Scientist: The target is the CRISPR-associated endoribonuclease Cas2 from Fusobacterium nucleatum subsp. nucleatum.

Its sequence is: MKRNINLFKCGGDKMYVVVVYDISLDEKGSRNWRKIFGICKRYLHHIQNSVFEGELSEVDIQRLKYEVSKYIRDDLDSFIIFKSRNERWMEKEMLGLQEDKTDNFL

The starting minibinder, 91 residues long, is: GIYYGDKELPLPESEFSIWMPNPLNEEESRKAVKIISKYSRLIIKVLKEEKPDQKELKKYMKRLMKDLKGFPKKDRENIKIAFKLMILFMQ

In silico complex, binder last:
Amino acid sequence: MKRNINLFKCGGDKMYVVVVYDISLDEKGSRNWRKIFGICKRYLHHIQNSVFEGELSEVDIQRLKYEVSKYIRDDLDSFIIFKSRNERWMEKEMLGLQEDKTDNFL
Amino acid sequence: GIYYGDKELPLPESEFSIWMPNPLNEEESRKAVKIISKYSRLIIKVLKEEKPDQKELKKYMKRLMKDLKGFPKKDRENIKIAFKLMILFMQ
């Protein structure tokens, strides 16, 4: 018997996720950088620089947010999570990320 | 939607969410929400066109960053990155 669409409310569904961060490497930044990088590698695939991508459940996204929040300094560091349930973003992200290396939007 | 810390920022209906930490005090957070809401609506409207006008998107990004003058640099960068991601993935 196949599960229907309503079962995704039970936390089985994966979401497409992109993380982008910038950790200032001042006094404590190197340690925080290593912690955040290590956390992100457990959840996602490293693409380049401080950019990660992958598929995560909502539970895993919340765990990721909780773990990194311990090391994000409000006035110095930035950390952005993009998430979407639309599977088309997974396909477009792979192709579009490579095309956007030239920073056409800036 | 876009989340500024625990504060959800109003956006037109979308299939995605973007979260960023919000280190601003309550008053500055309210100002940021108004600016983000304004430009998200303008930019999403362009992105929903069959062939989004790249010059118009670039114009709105520049105006967004101009309106964010006076905010801490890290907050401006977080918002900039969030909008770049929105533009990248909605096209």
């Amino acid at each position: 018997m196949k599960r229907n669409i309503n079962l995704f409310k039970c936390g089985g569904d994966k979401m497409y996720v992109v993380v982008v961060y910038d950790i200032s490497l001042d006094e404590k930044g190197s340690r925080n950088w290593r912690k955040i990088f290590g956390i992100c590698k457990r959840y996602l695939h490293h693409i380049q620089n401080s950019v990660f991508e992958g598929e995560l459940s909502e539970v895993d996204i919340q765990r990721l947010k909780y773990e990194v929040s311990k090391y994000i300094r409000d006035d110095l560091d930035s950390f952005i999570i993009f998430k979407s349930r639309n599977e088309r973003w997974m396909e477009k992200e792979m192709l579009g990320l490579q095309e956007d290396k030239t920073d056409n939007f800036l | 939607g876009i989340y500024y810390g625990d504060k959800e920022l109003p956006l037109p209906e979308s299939e995605f969410s973007i979260w960023m930490p919000n280190p601003l005090n309550e008053e500055e957070s309210r100002k940021a929400v108004k600016i983000i809401s304004k430009y998200s609506r303008l930019i999403i409207k362009v992105l929903k066109e069959e062939k989004p006008d790249q010059k118009e998107l670039k114009k709105y990004m520049k105006r967004l960053m101009k309106d964010l003058k006076g905010f801490p640099k890290k907050d401006r960068e977080n918002i900039k990155i969030a909008f770049k991601l929105m533009i990248l993935f909605m096209q």

All structures and binding effects here come from computed models of the complex, not from measurements.

The first variant has P to V at position 23, in a binder loop. What does that do?

Colleague: The starting design has no reliable placement on the target, so P23 has no partners to name. The variant ranks just as poorly and is no more clearly placed. Removing a proline can loosen a loop, but no benefit shows here, and the starting design remains the incumbent.

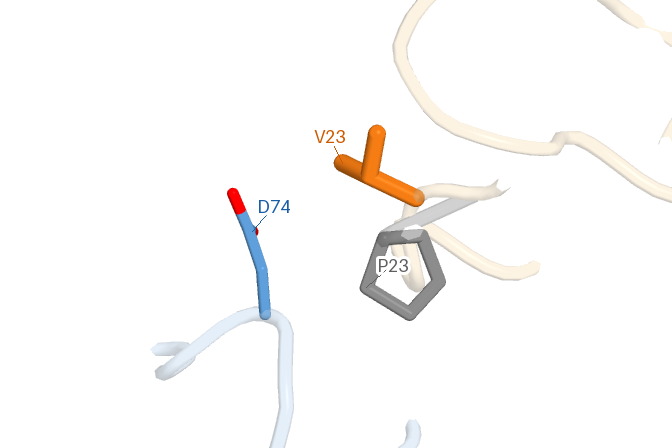
P to V at binder position 23 is shown with target D74, with the old side chain in gray, the new one in orange and the target residue in blue. In every panel, a dashed line is a polar contact in that particular model; the text counts only contacts that most of the models share.

Scientist: What about Q to W at position 54, in the binder's second helix?

Colleague: Q54 likewise has no dependable contacts, and computed binding stays equally poor. Tryptophan offers a large aromatic surface, but the binder still finds no definite site, so the replacement is dropped.

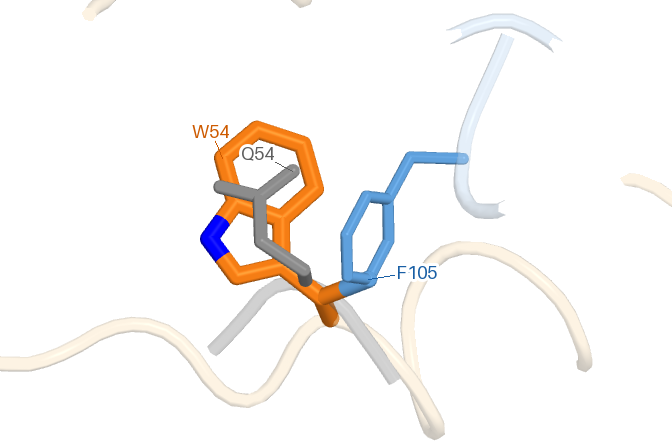
Q to W at binder position 54 is shown with target F105.

Scientist: Suppose P to Y at position 23, in the loop, comes with N to T at position 78, in the third helix.

Colleague: Neither original residue has an identifiable partner, and the pair leaves the ranking as low as before. With the complex still uncertain, this says little about what either position prefers. Neither replacement is kept.

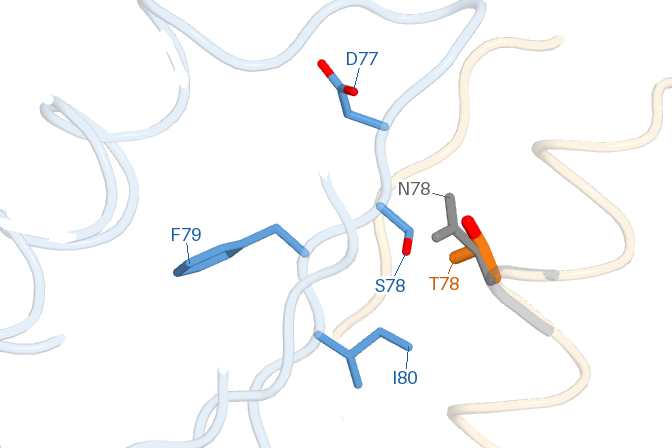
N to T at binder position 78 is shown with target D77, S78, F79 and I80.

Scientist: And I to E at position 18, in the binder's first strand?

Colleague: No contacts can be assigned to I18 either. Trading its hydrocarbon side chain for an acidic one gives an equally poor predicted binder, again without a trustworthy docking arrangement. The starting design stays.

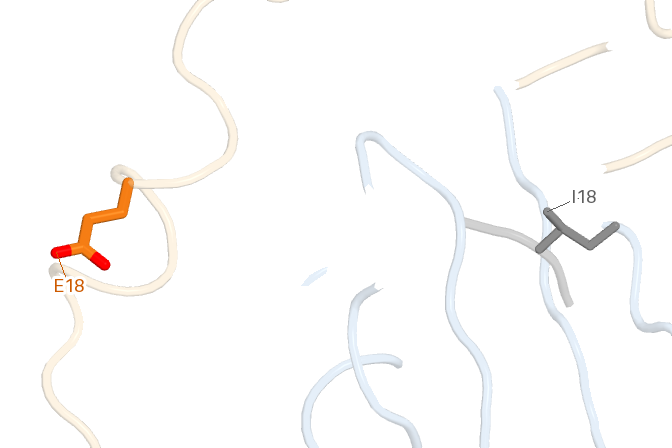
I to E at binder position 18 is shown with the old binder laid onto the new pose and no target residue near enough to draw.

Scientist: How about I to T at position 81 together with L to F at position 88, both in the third helix?

Colleague: The old residues have no defined partners. Computed binding goes up, and this variant becomes the incumbent with both replacements. The binder now takes a recognizable position, with its T81 against target V20 and I80. Binder F88 lies against target K92, M94, L97 and K101 and makes a backbone hydrogen bond to K92. The larger ring may supply useful nonpolar surface, while the smaller threonine may fit more easily against the target's strands. They arrive together, so neither can take the credit alone.

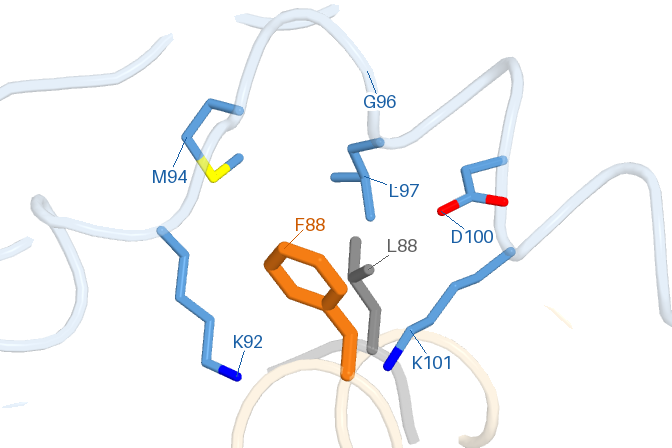
L to F at binder position 88 is shown with target K92, M94, G96, L97, D100 and K101.

Scientist: From that incumbent, what does K to I at position 80 do, in the same helix?

Colleague: Binder K80 has no consistent contact with the target, and replacing it is predicted to be harmless, with about the same ranking. The isoleucine only grazes target F105. Other contacts trade places: binder E77 reaches F105, for instance, while binder I87 leaves it. Position 80 seems peripheral, and the lysine stays.

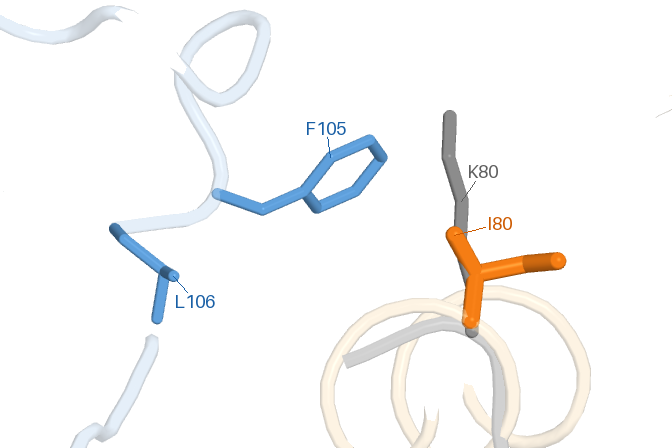
K to I at binder position 80 is shown with target F105 and L106.

Scientist: Next is F to S at position 16 with Q to Y at position 91, both in loop regions of the binder.

Colleague: Binder F16 rests on target F82 and S84, and binder Q91 makes a backbone hydrogen bond to target K92. The variant ranks lower, and the binder can no longer be placed reliably. Losing the ring that covers F82 is a plausible cause, though the new tyrosine could also contribute. Both replacements are discarded.

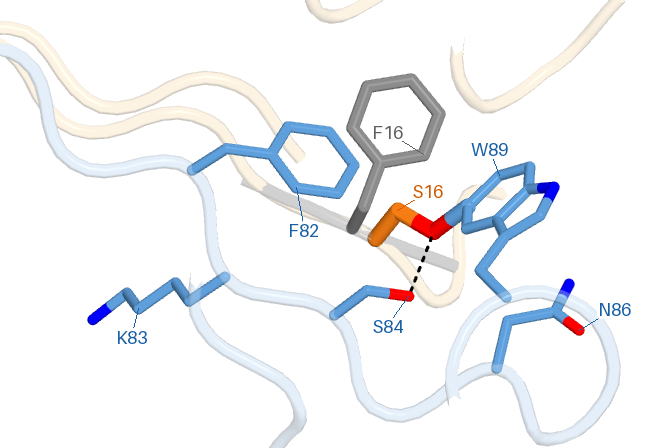
F to S at binder position 16 is shown with target F82, K83, S84, N86 and W89.

Scientist: What happens with W to R at position 19, in the first strand?

Colleague: Binder W19 touches target K65, F79 and I81, and its backbone hydrogen-bonds to that of I81. Arginine is disfavored by the calculation, which no longer settles on a credible complex. It probably cannot cover the nonpolar patch as the indole does, and it would bring positive charge near target K65. W19 is retained.

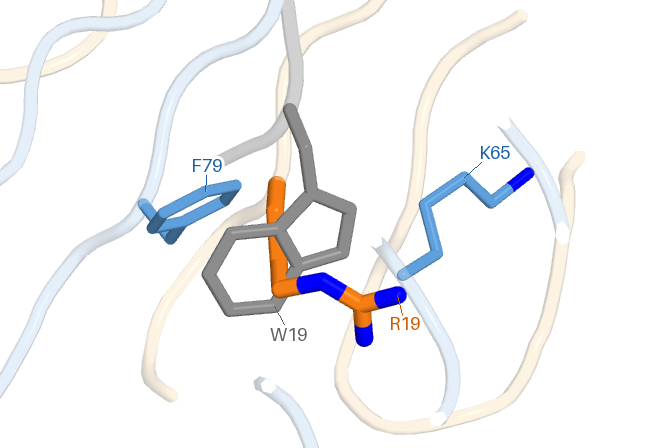
W to R at binder position 19 is shown with target K65 and F79, with the old binder laid onto the new pose.

Scientist: And F to R at position 89, in the third helix?

Colleague: Binder F89 sits among target Y16, V18, F82, W89, K92 and M94. The variant is a better predicted binder and becomes the incumbent. The arginine keeps contact with target W89 and forms salt bridges with target E53 and D100. The whole binder also shifts: its W19, M20 and P21 gain contacts with target V68, I80 and I72, respectively, while the losses include a salt bridge from binder E15 to target R88. Arginine probably suits this spot because its long chain can lie against an aromatic ring while its tip reaches acidic groups, though the shift may matter too.

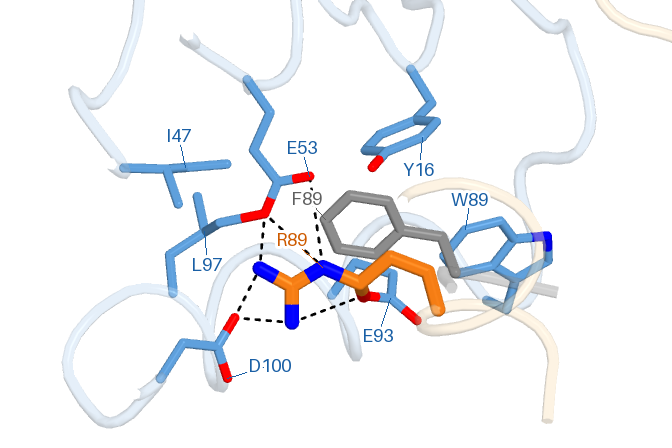
F to R at binder position 89 is shown with target Y16, I47, E53, W89, E93, L97 and D100, with the old binder laid onto the new pose.

Scientist: What about its neighbor in the helix, with M to L at position 90?

Colleague: Binder M90 leans on target W89. Computed binding is essentially unchanged. Leucine keeps that contact, touches target N86 and makes a backbone hydrogen bond to target R88. Elsewhere there are gains and losses, including lost contact between binder F16 and target F82. Either nonpolar side chain appears adequate, and the incumbent keeps methionine.

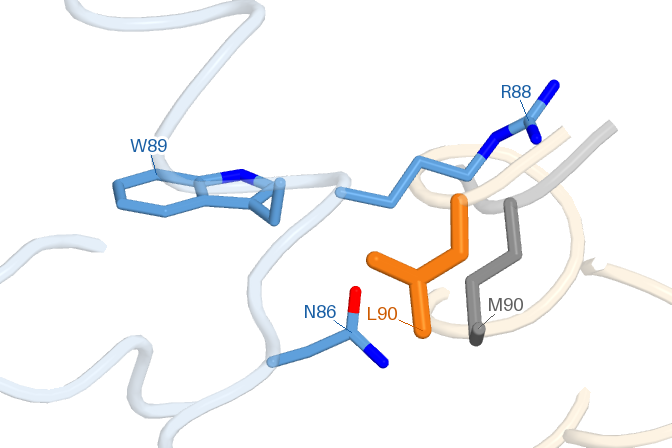
M to L at binder position 90 is shown with target N86, R88 and W89.

Scientist: How does S to P at position 14 fare, in the loop before the first strand?

Colleague: Binder S14 has no persistent partner on the target. Computed binding goes down sharply, and the binder's placement becomes uncertain, so serine stays. Direct contacts do not explain this. Proline restricts the backbone and removes an amide hydrogen, which might distort the loop leading into binder F16 and the strand.

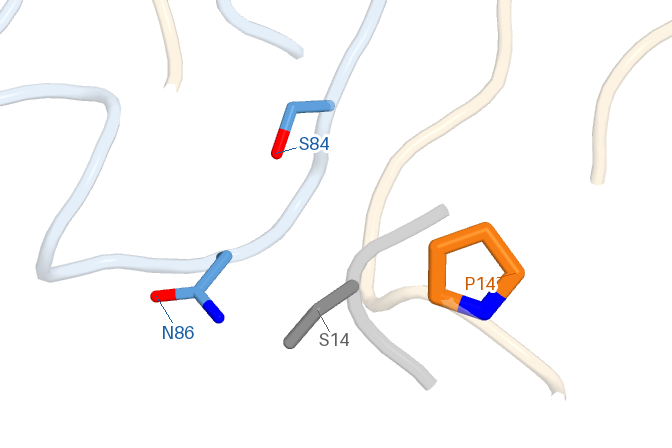
S to P at binder position 14 is shown with target S84 and N86.

Scientist: Back in the third helix, what does N to V at position 78 do?

Colleague: In the incumbent, N78 nestles against target V20, Y21 and I80 and hydrogen-bonds to target S78. The replacement is predicted to be harmful and is not kept. Valine touches all of those residues, but the hydrogen bond is gone. Binder K74 also loses its hydrogen bonds to target S24 and the backbone of target L76. New contacts elsewhere, such as a salt bridge from binder D6 to target K65, apparently do not make up for these polar links.

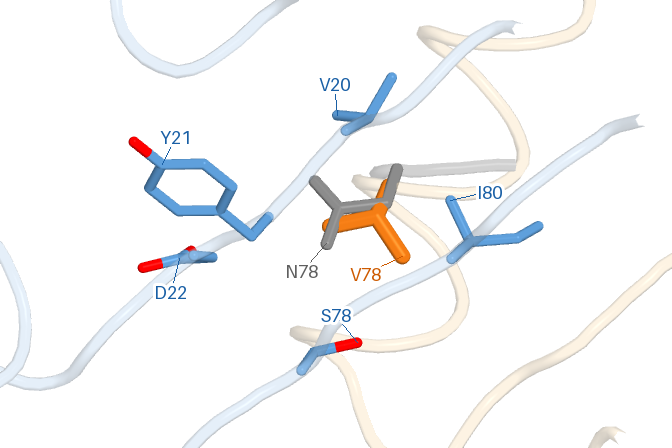
N to V at binder position 78 is shown with target V20, Y21, D22, S78 and I80.

Scientist: And N to I at position 78, combined with I to F at position 79 beside it?

Colleague: N78 has the contacts just described, and binder I79 touches target I80. This variant ranks far lower, with no dependable bound arrangement, and the incumbent stands. Isoleucine, like valine, cannot make a side-chain hydrogen bond, and phenylalanine may crowd the helix against the target's strand. Their separate effects are unknown.

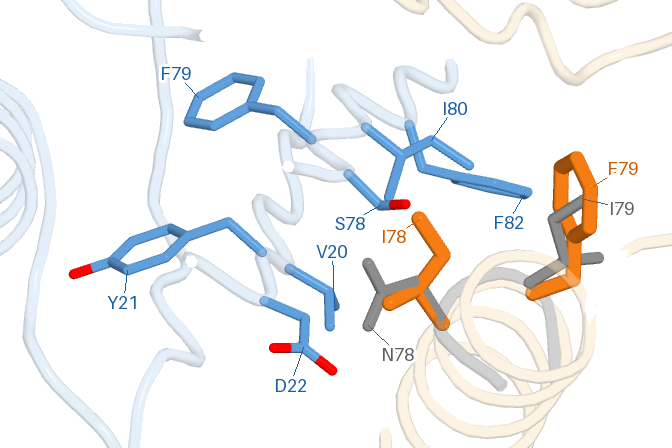
N to I at binder position 78 and I to F at position 79 are shown with target V20, Y21, D22, S78, F79, I80 and F82.

Scientist: What about F to Y at position 16, in the loop?

Colleague: Binder F16 still lies on target F82 and S84. Tyrosine makes a poorer predicted binder, so phenylalanine remains. The new ring keeps both partners, but binder I18, A82 and F83 all lose touch with target F82, despite some gains elsewhere. Accommodating the added hydroxyl may disturb the nonpolar cluster around that target ring.

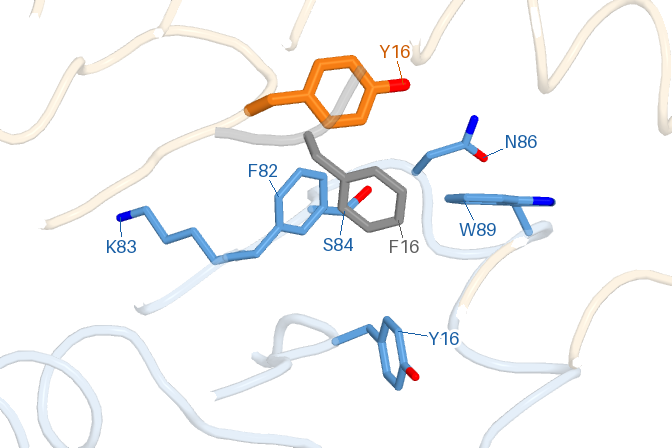
F to Y at binder position 16 is shown with target Y16, F82, K83, S84, N86 and W89.

Scientist: What follows from S to D at position 17, in the first strand?

Colleague: Binder S17 touches target K83, and their backbones share a hydrogen bond. The replacement is predicted to be helpful and is carried forward. Aspartate preserves both interactions. Elsewhere, binder R89 gains contact with target G96, binder K48 comes against the like-charged target R88, and binder F83 leaves target F82. These contacts do not clearly explain the gain. A negative charge near K83 may help, although no salt bridge appears between them.

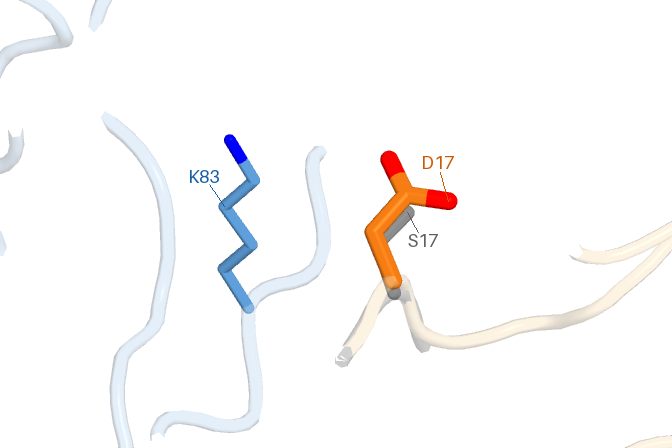
S to D at binder position 17 is shown with target K83.

Scientist: Which design is best overall?

Colleague: That variant is, with S to D at position 17, I to T at position 81, L to F at position 88 and F to R at position 89. It ranks far higher than the start, though its predicted interface is only moderately confident.

Its sequence is: GIYYGDKELPLPESEFDIWMPNPLNEEESRKAVKIISKYSRLIIKVLKEEKPDQKELKKYMKRLMKDLKGFPKKDRENIKTAFKLMIFRMQ

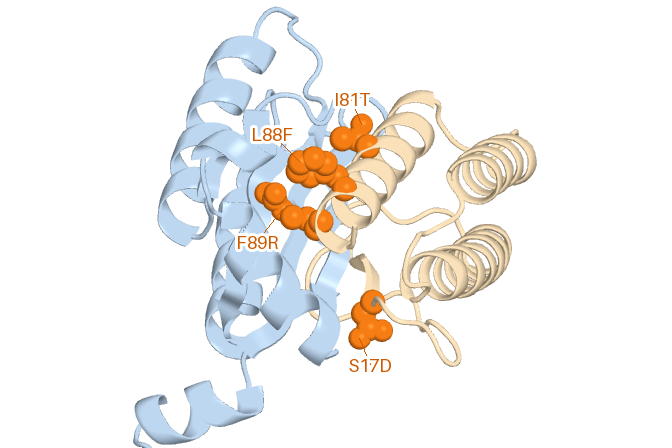
The whole final complex is shown with the target in pale blue, the binder in pale orange and the side chains that differ from the start as orange spheres.

Scientist: So what does this target want from a binder?

Colleague: The predictions favor a strand and a helix working together. The binder's strand pairs its backbone with target K83 and I81 through positions 17 and 19. Aspartate is preferred to serine at 17, tryptophan at 19 covers the patch around target F79, and phenylalanine at 16 lies against target F82.

Along the binder's helix, they favor a hydrogen-bonding asparagine at 78, facing target S78, and arginine at 89, reaching target E53. Binder T81 and F88 are favored as a pair and end up against target V20 and F105, respectively. Methionine or leucine serves at 90, beside target W89. Binder K74 also forms a salt bridge with target D22, though no replacement tests it.

The calculation disfavors arginine at binder position 19, tyrosine at 16, valine at 78 and especially proline at 14. It also disfavors the paired changes that put serine at 16 with tyrosine at 91, or isoleucine at 78 with phenylalanine at 79. The pattern suggests keeping nonpolar cover over target F79 and F82, preserving the polar link to target S78, and adding charge where an opposite charge is within reach.